The target is the bacterial toxin YoeB, with the sequence: MKLPRNVFENPKIIDFLEKRNLLKQYKKSKKKLLSSEVGGLDFKEREPKKSGIYSFRINKQFRVFGFFDEQNDFIISEINNHQN

The starting antibody Fv, numbered sequentially along each chain, is: VH: QVQLTESGPGLVAPSQSLSITCTVSGFVVTLMEDHWVRQPPGKGLEWLVVIEHDDEKYYNSALKSRLSISKDNSKSQVFLKMNSLQTDDTAMYYCARGEPMAYWGQGTTLTVSS VL: DIELTQSPATLSVTPGDSVSLSCRASQSVSQYLHWYQQKSHESPRLLIKYASNLQSGIPSRFSGSGSGTDFTLSINSVETEDFGMYFCQQGYSDPSTFGGGTKLEIK

Computed backbone of the complex, before any changes:
Amino acid sequence: MKLPRNVFENPKIIDFLEKRNLLKQYKKSKKKLLSSEVGGLDFKEREPKKSGIYSFRINKQFRVFGFFDEQNDFIISEINNHQN
Amino acid sequence: QVQLTESGPGLVAPSQSLSITCTVSGFVVTLMEDHWVRQPPGKGLEWLVVIEHDDEKYYNSALKSRLSISKDNSKSQVFLKMNSLQTDDTAMYYCARGEPMAYWGQGTTLTVSS
Amino acid sequence: DIELTQSPATLSVTPGDSVSLSCRASQSVSQYLHWYQQKSHESPRLLIKYASNLQSGIPSRFSGSGSGTDFTLSINSVETEDFGMYFCQQGYSDPSTFGGGTKLEIK
């Protein structure tokens, strides 16, 4: 399992999370990911194969999506409220 | 290995349009944004425009009416168009990928002269 | 638009000196402030991301600090290859903007 060195977010993701009172839930999931405690996150690479796009759950409704850069930092670029 | 390569016309006359292509190789992640940045001779960097992974576009406020950006993901290409060129549009034009911009092309020079 | 003001415009030093370059934003950019180096006839190169995070392959004598509006790039013991232009860039708010640059030159 590929795990990130650091996690960074597009500012629009932070704005989205704040406006919906999701920032605390996101920070909890982010902390789990950075400590390799991935239970309940459903951290995985999304289709298609070798997309390079990974996602993890912040609650029942929301997932964040991102990719790893060459330094193994995870860059979160999208958030989706669709249940998967 | 990610590589970005700009190609453009080099020399154009005032009032004409610029078209520059950035070709990206060695990387397939679709969540990264692409920027155009220019640098007039002996001057600093000027950010022009970004196209995000979801096709949202944001423009330099002073140049918005003259700029457009598009991409063709099947060819890994990003396109810049600038209309109504003037001599002060003379610059090196770079494409860059990511935020922060970790990947830069070598640049292509545009000279706007009669 | 968020304006970034870099100072000084030119910094003349002897190799071995330690220096600090300033970038001040007209409004908060949180930690979304990045530093680039540009040597003569080269493309910019990312040095520091998110105010303080050293990019891979960049010597440890480079460091960044600050958040919000006031940011500093520090070079501990300048080497001859460090001379060139340094730019800050904010990725917090669209449109993105660059500072005017600081030229680091040999005294």
């Amino acid at each position: 399992m590929k795990l990130p060195r650091n996690v960074f977010e597009n500012p629009k993701i932070i704005d989205f999370l704040e406006k919906r009172n999701l920032l605390k839930q996101y920070k909890k999931s982010k902390k789990k990911l950075l400590s390799s405690e991935v239970g309940g996150l459903d951290f995985k690479e999304r289709e298609p194969k070798k997309s390079g796009i990974y996602s993890f759950r912040i609650n029942k409704q929301f997932r964040v999506f991102g990719f790893f850069d060459e330094q193994n930092d995870f860059i979160i670029s999208e958030i989706n409220n669709h249940q998967n | 290995q990610v590589q970005l390569t700009e190609s453009g016309p080099g020399l154009v006359a005032p009032s004409q349009s610029l078209s520059i292509t950035c070709t990206v190789s060695g990387f397939v992640v679709t969540l990264m944004e692409d920027h155009w940045v220019r640098q007039p001779p002996g001057k600093g960097l000027e950010w022009l425009v970004v196209i995000e992974h979801d096709d949202e576009k944001y423009y330099n406020s002073a140049l918005k009416s003259r700029l457009s950006i598009s991409k063709d993901n099947s060819k890994s290409q990003v396109f810049l168009k600038m209309n109504s060129l003037q001599t002060d549009d003379t610059a090196m034009y770079y494409c860059a990928r990511g935020e922060p911009m970790a990947y830069w092309g070598q640049g292509t020079t545009l000279t706007v002269s009669s | 638009d968020i304006e970034l003001t870099q100072s000084p415009a030119t910094l003349s030093v002897t190799p071995g000196d330690s220096v600090s370059l300033s970038c001040r934003a007209s409004q908060s950019v949180s930690q979304y402030l990045h530093w680039y180096q540009q040597k003569s006839h080269e493309s910019p190169r990312l040095l520091i991301k998110y105010a303080s995070n050293l990019q891979s392959g960049i010597p440890s004598r480079f460091s960044g600090s600050g958040s919000g509006t006031d940011f500093t790039l520090s070079i501990n013991s300048v080497e001859t290859e460090d001379f060139g232009m340094y730019f800050c860039q904010q990725g917090y708010s669209d449109p993105s903007t660059f500072g005017g640059g600081t030229k680091l030159e040999i005294k």

All structures and binding effects are computed rather than measured, and may be mistaken.

Round 1 combines heavy-chain Gly98Pro with light-chain Ser56Arg, and the net result is much better predicted binding. In CDR-H3, Gly98 has no stable contact, whereas proline packs against target Phe67 and may stiffen the loop. In CDR-L2, Arg56 retains serine's packing on target Gln71 and adds hydrogen bonds involving the backbone at target Glu70 and Gln71. Elsewhere, heavy-chain Tyr58 and light-chain Asp94 engage target Lys12, and heavy-chain Glu99 meets target Ile75, while light-chain Lys49 loses a hydrogen bond to target Gln71. The pair shares the credit, and this variant becomes the incumbent.

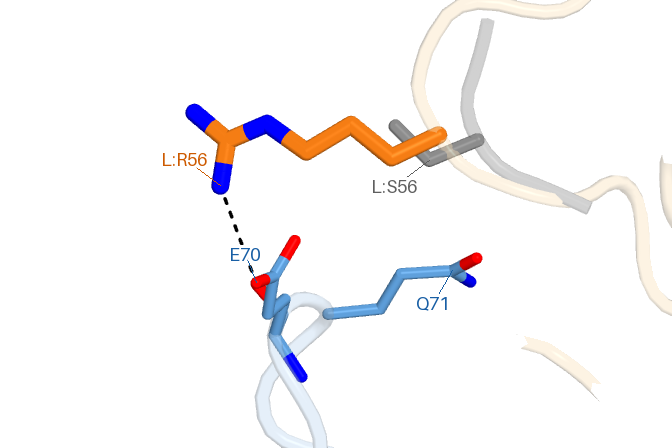
Light-chain Ser56Arg beside target Glu70 and Gln71, with the old side chain in gray, the new in orange and target residues in blue. Dashes in these pictures mark polar contacts in a single prediction; the discussion ignores those that don't recur across predictions.

In round 2, heavy-chain Pro98Gly/light-chain Asn53Lys is expected to weaken binding sharply. No reliable pose emerges, so the new contacts are unknown. Glycine gives up the ring that rests on target Phe67, and lysine brings a charge to a CDR-L2 site that packs against target Phe8. Either could disfavor these aromatic contacts.

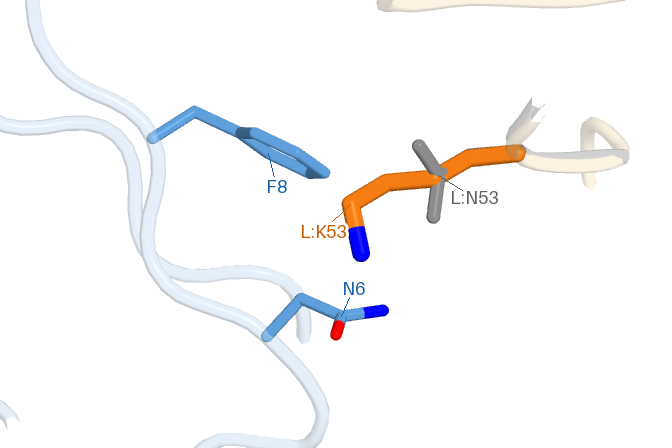
Light-chain Asn53Lys, overlaid on the earlier pose, near target Asn6 and Phe8.

Round 3 introduces heavy-chain Pro98Ile/light-chain Arg56Ser, which undermines the modelled interaction. Isoleucine still reaches target Phe67, but serine keeps only the packing on target Gln71, without arginine's hydrogen bonds. Heavy-chain Glu99 also leaves target Ile75, and heavy-chain Tyr103 loses its hydrogen bond to target Glu70. A hydrophobic residue at heavy-chain 98 thus seems insufficient to preserve the surrounding contacts.

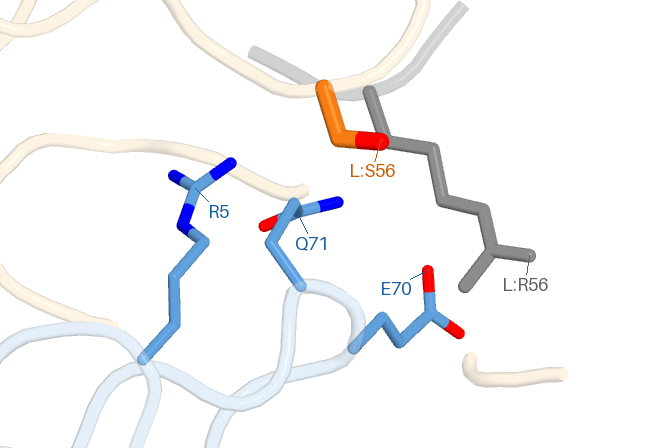
Light-chain Arg56Ser with target Arg5, Glu70 and Gln71.

With heavy-chain His53Arg/Glu99Asp in round 4, the binder is predicted to hold the target far less tightly. In the incumbent, His53 of CDR-H2 packs on target Ser77 and hydrogen-bonds to target Glu78. The variant cannot be placed with confidence. Arginine may be too long for that site despite its complementary charge, and aspartate may fall short of target Ile75.

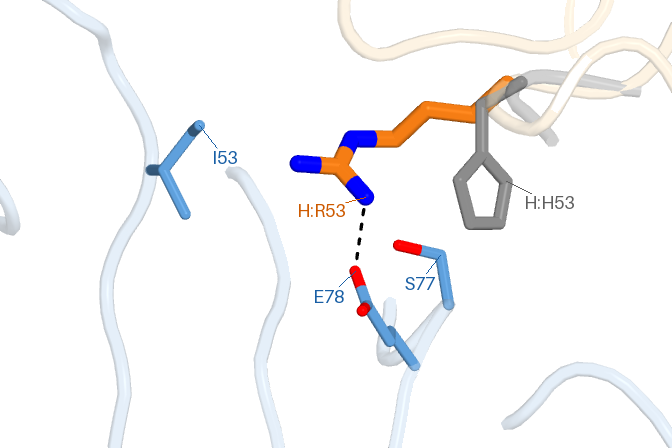
Heavy-chain His53Arg with target Ile53, Ser77 and Glu78.

The round 5 variant, light-chain Tyr32Arg/Arg56Tyr, is predicted to lose much of its affinity. Tyr32 in CDR-L1 packs on target Glu9 and Pro11 and hydrogen-bonds to the Glu9 backbone, a dual role suited to a ring bearing a hydroxyl. The swap puts both this and the Arg56 hydrogen bonds at risk, though the pose is too uncertain to show what survives.

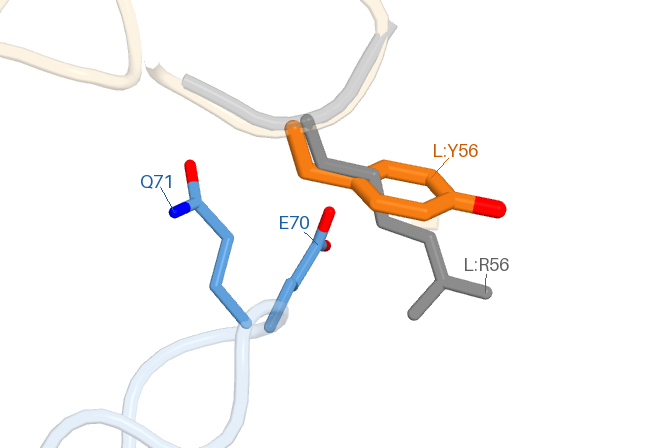
Light-chain Arg56Tyr, overlaid on the earlier pose, near target Glu70 and Gln71.

Computed binding after heavy-chain Tyr103Trp/light-chain Leu54Lys, in round 6, is greatly reduced. Tyr103 packs against and hydrogen-bonds to target Glu70, whereas tryptophan, which lacks the hydroxyl, finds no lasting contact. Lys54, like the leucine before it, only grazes target Arg5, now with a like charge. The binder shifts, and light-chain Arg56 loses its backbone hydrogen bond to target Gln71.

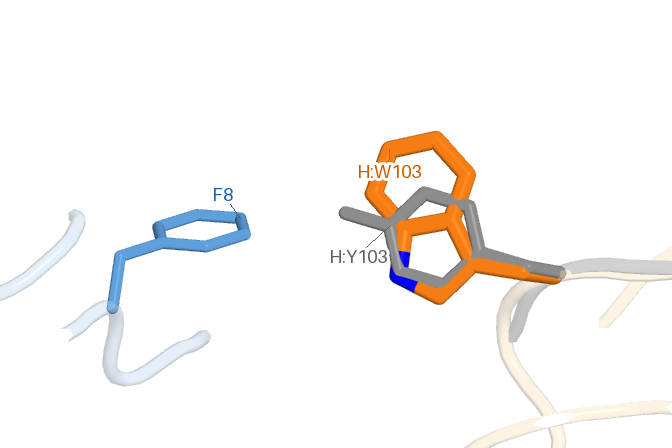
Heavy-chain Tyr103Trp and target Phe8, with the old binder overlaid on the new pose.

For light-chain Lys49Ile/Tyr50Leu in round 7, the net prediction is far poorer binding, with no dependable pose. Lys49, a framework residue, forms salt bridges with target Asp69 and Asp73, and both it and Tyr50 pack on target Phe8. Isoleucine removes a like charge near target Arg5 but cannot pair with the aspartates, which is plausibly the greater cost.

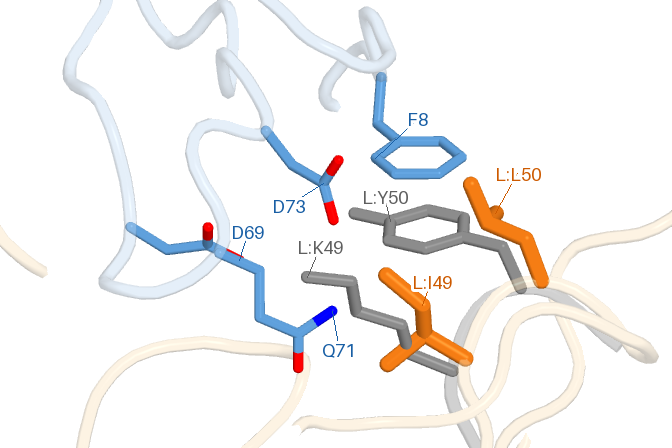
Light-chain Lys49Ile/Tyr50Leu, overlaid on the earlier pose, with target Phe8, Asp69, Gln71 and Asp73.

Round 8, heavy-chain Met32Phe/light-chain Leu54Phe, is expected to weaken binding severely. Met32 in CDR-H1 lies against target Phe67, where a rigid ring may fit less readily than a flexible chain. Leu54 only brushes target Arg5 and Gln71. The binding geometry is unresolved, so neither mutation can be singled out.

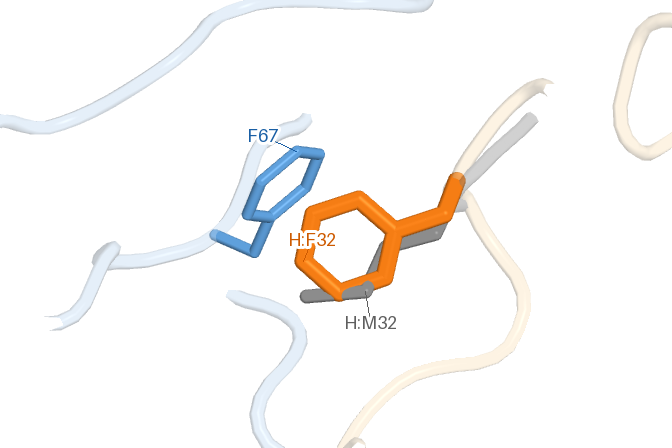
Heavy-chain Met32Phe beside target Phe67.

Heavy-chain His53Lys/light-chain Tyr32Ser, in round 9, badly undermines the predicted interaction and leaves the binder's position in doubt. Serine keeps a hydroxyl but lacks the ring that covers target Glu9 and Pro11. Lysine could in principle pair with target Glu78, yet may not reproduce histidine's compact fit against target Ser77.

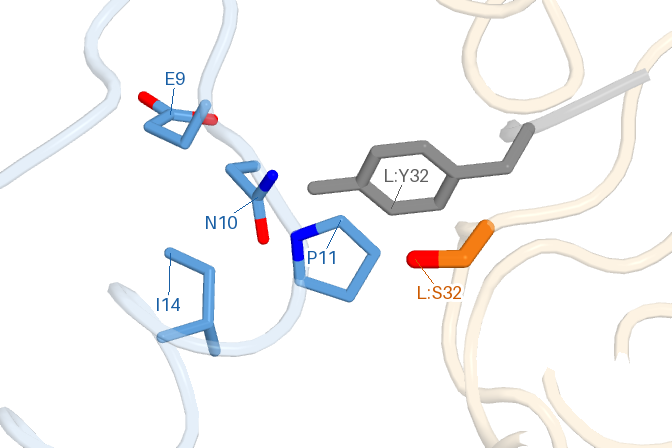
Light-chain Tyr32Ser with target Glu9, Asn10, Pro11 and Ile14.

With heavy-chain Leu31Tyr/Tyr58Thr in round 10, the binder appears in the model to bind much more loosely. Leu31 of CDR-H1 nestles among target Ile53, Phe65, Gly66, Phe67 and Ser77, a largely nonpolar site that tyrosine could overfill. Threonine offers less surface than Tyr58 of CDR-H2 for packing on target Lys12. Both explanations lack a trustworthy pose to support them.

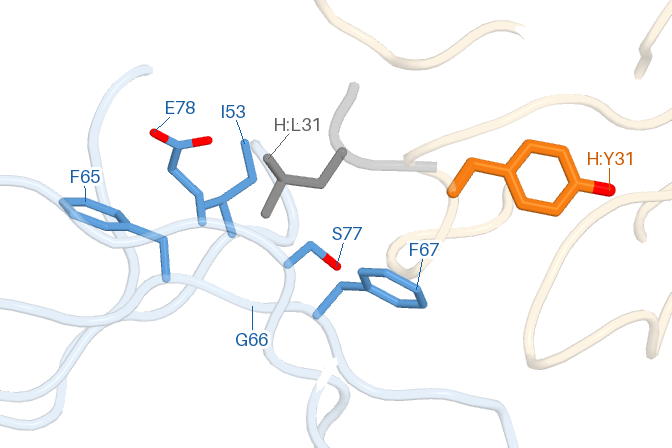
Heavy-chain Leu31Tyr, overlaid on the earlier pose, among target Ile53, Phe65, Gly66, Phe67, Ser77 and Glu78.

The light-chain Tyr50Asn/Gly91Tyr variant of round 11 is expected to lose substantial affinity, and it settles into no clear binding mode. Asparagine removes an aromatic partner of target Phe8. Gly91 in CDR-L3 makes only marginal contact with target Pro11, but that need not mean there is room for a ring.

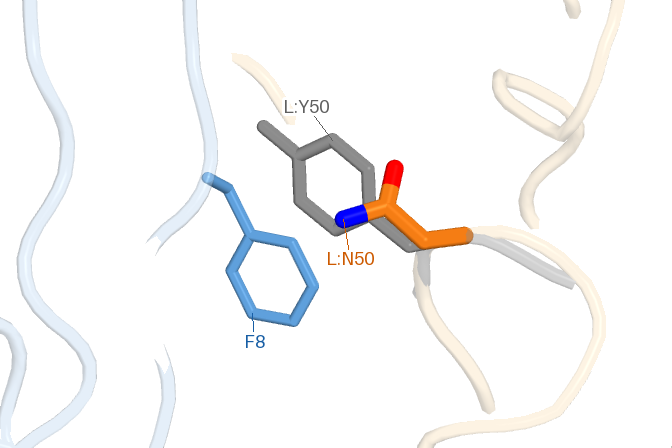
Light-chain Tyr50Asn, overlaid on the earlier pose, beside target Phe8.

Predicted binding after heavy-chain Glu99Asp/light-chain Lys49Asn, in round 12, is steeply reduced, and the pose is indeterminate. Asparagine is polar but neutral, so it cannot replace the salt bridges to target Asp69 and Asp73. Aspartate meanwhile shortens the side chain that packs on target Ile75 while keeping a charge beside it.

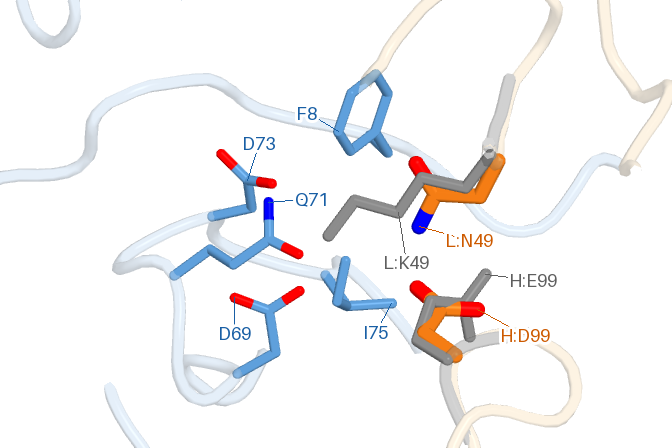
Light-chain Lys49Asn and heavy-chain Glu99Asp, overlaid on the earlier pose, with target Phe8, Asp69, Gln71, Asp73 and Ile75.

Round 13 tests heavy-chain His53Asn/Glu99Trp, and on balance the computed binding is much poorer. Tryptophan extends the packing from target Ile75 to Phe67 and Ser77, but asparagine loses histidine's hold on target Ser77 and scarcely reaches Glu78. Heavy-chain Leu31 also leaves target Ser77, and light-chain Tyr32 loses its hydrogen bond to target Glu9. The added bulk may displace neighbors, and apparently does not offset these losses.

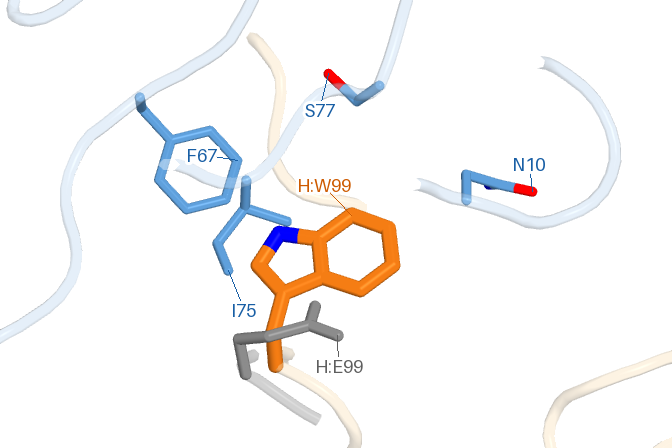
Heavy-chain Glu99Trp with target Asn10, Phe67, Ile75 and Ser77.

In round 14, heavy-chain His53Arg/Tyr103Asn is expected to weaken binding drastically. The mutations alter the partners of two target glutamates, Glu78 and Glu70 respectively, and no credible pose results. Asparagine probably lacks tyrosine's reach. Every replacement of His53 has accompanied a large predicted loss, although always alongside another mutation.

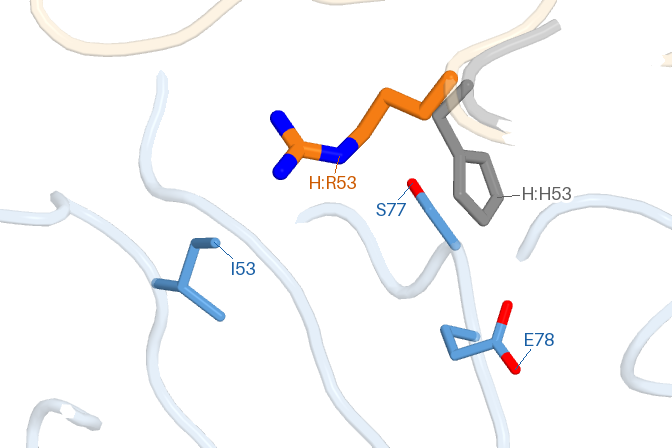
Heavy-chain His53Arg, overlaid on the earlier pose, with target Ile53, Ser77 and Glu78.

Light-chain Asn53Tyr/Arg56Gln, in round 15, reinforces the modelled interaction. The larger ring of Tyr53 packs on target Asn6 as well as Phe8. Gln56 gives up the hydrogen bond to target Glu70 but retains the packing and backbone hydrogen bond with target Gln71, suggesting that a positive charge is dispensable here. Both mutations are carried forward in the new incumbent.

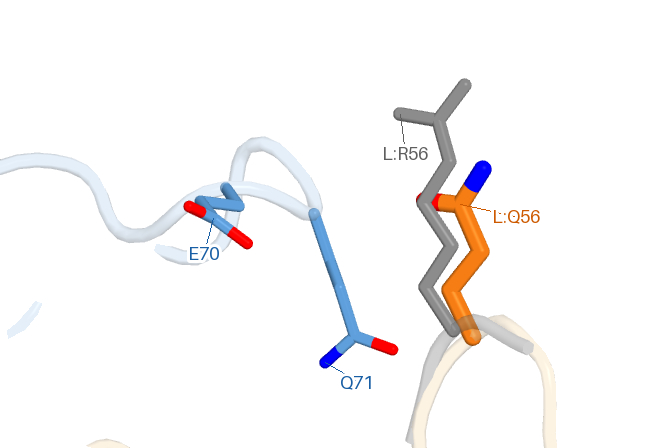
Light-chain Arg56Gln beside target Glu70 and Gln71.

With heavy-chain Glu99Leu/Ala102Arg in round 16, the binder is predicted to bind more tightly. Leucine keeps the contact with target Ile75 and is a better chemical match for it than a carboxylate. Ala102, also in CDR-H3, has no consistent contact, whereas arginine packs against target Glu70 and forms a salt bridge with it. These changes appear to outweigh the loss of heavy-chain Tyr103 packing on target Glu70 and of a hydrogen bond from light-chain Gln55 to target Gln71. This variant becomes the incumbent.

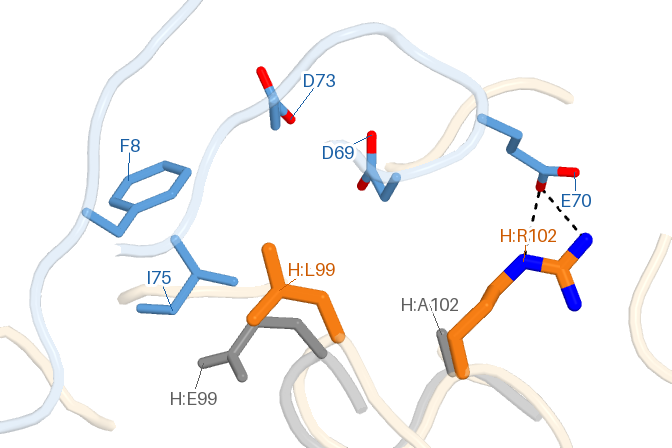
Heavy-chain Glu99Leu/Ala102Arg with target Phe8, Asp69, Glu70, Asp73 and Ile75.

The round 17 variant, heavy-chain Tyr58Ala/light-chain Tyr50Leu, is predicted to suffer a large loss of affinity. Alanine no longer reaches target Lys12, although leucine still packs on target Phe8. Light-chain Gln55 regains its bond to target Gln71, but packing is lost between heavy-chain Val29 and target Gly52, heavy-chain Leu99 and target Ile75, and light-chain Tyr32 and target Glu9. Removing the two rings seems to loosen the wider interface.

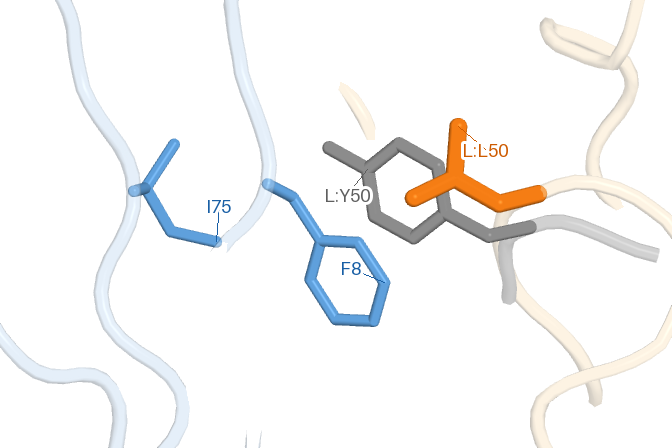
Light-chain Tyr50Leu with target Phe8 and Ile75.

The best design is therefore that of round 16, carrying heavy-chain Gly98Pro/Glu99Leu/Ala102Arg and light-chain Asn53Tyr/Ser56Gln. Its interface is modelled with confidence, and it is predicted to bind far better than the starting design.

Its sequence is: VH: QVQLTESGPGLVAPSQSLSITCTVSGFVVTLMEDHWVRQPPGKGLEWLVVIEHDDEKYYNSALKSRLSISKDNSKSQVFLKMNSLQTDDTAMYYCARPLPMRYWGQGTTLTVSS VL: DIELTQSPATLSVTPGDSVSLSCRASQSVSQYLHWYQQKSHESPRLLIKYASYLQQGIPSRFSGSGSGTDFTLSINSVETEDFGMYFCQQGYSDPSTFGGGTKLEIK

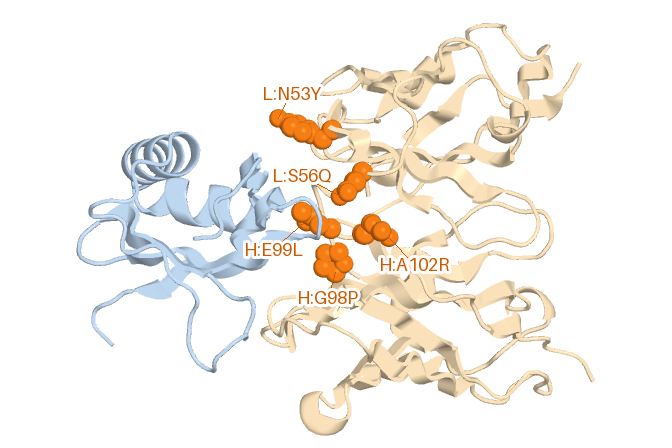
The whole final complex, with the target in pale blue, the binder in pale orange and side chains that differ from the start as orange spheres.

Because mutations were made in pairs, preferences at single positions remain inferences. The predictions favor moderately sized nonpolar side chains over the target's Ile53, Phe67 and Ile75 surface, supplied by heavy-chain Val29, Leu31, Met32, Pro98 and Leu99. They favor tyrosines at light-chain 50 and 53 against target Phe8, at light-chain 32 and 92 against target Pro11, and at heavy-chain 58 against target Lys12.

Among the polar contacts, the favored design matches charges: light-chain Lys49 with target Asp69 and Asp73, heavy-chain Arg102 with target Glu70, and light-chain Asp94 with target Lys12. It keeps histidine at heavy-chain 53 for target Ser77 and Glu78, and glutamine at light-chain 56 for target Gln71. The predictions argue against neutralizing light-chain Lys49, replacing heavy-chain His53 or the contacting tyrosines, and putting large aromatic rings at heavy-chain 31, 32 or 99.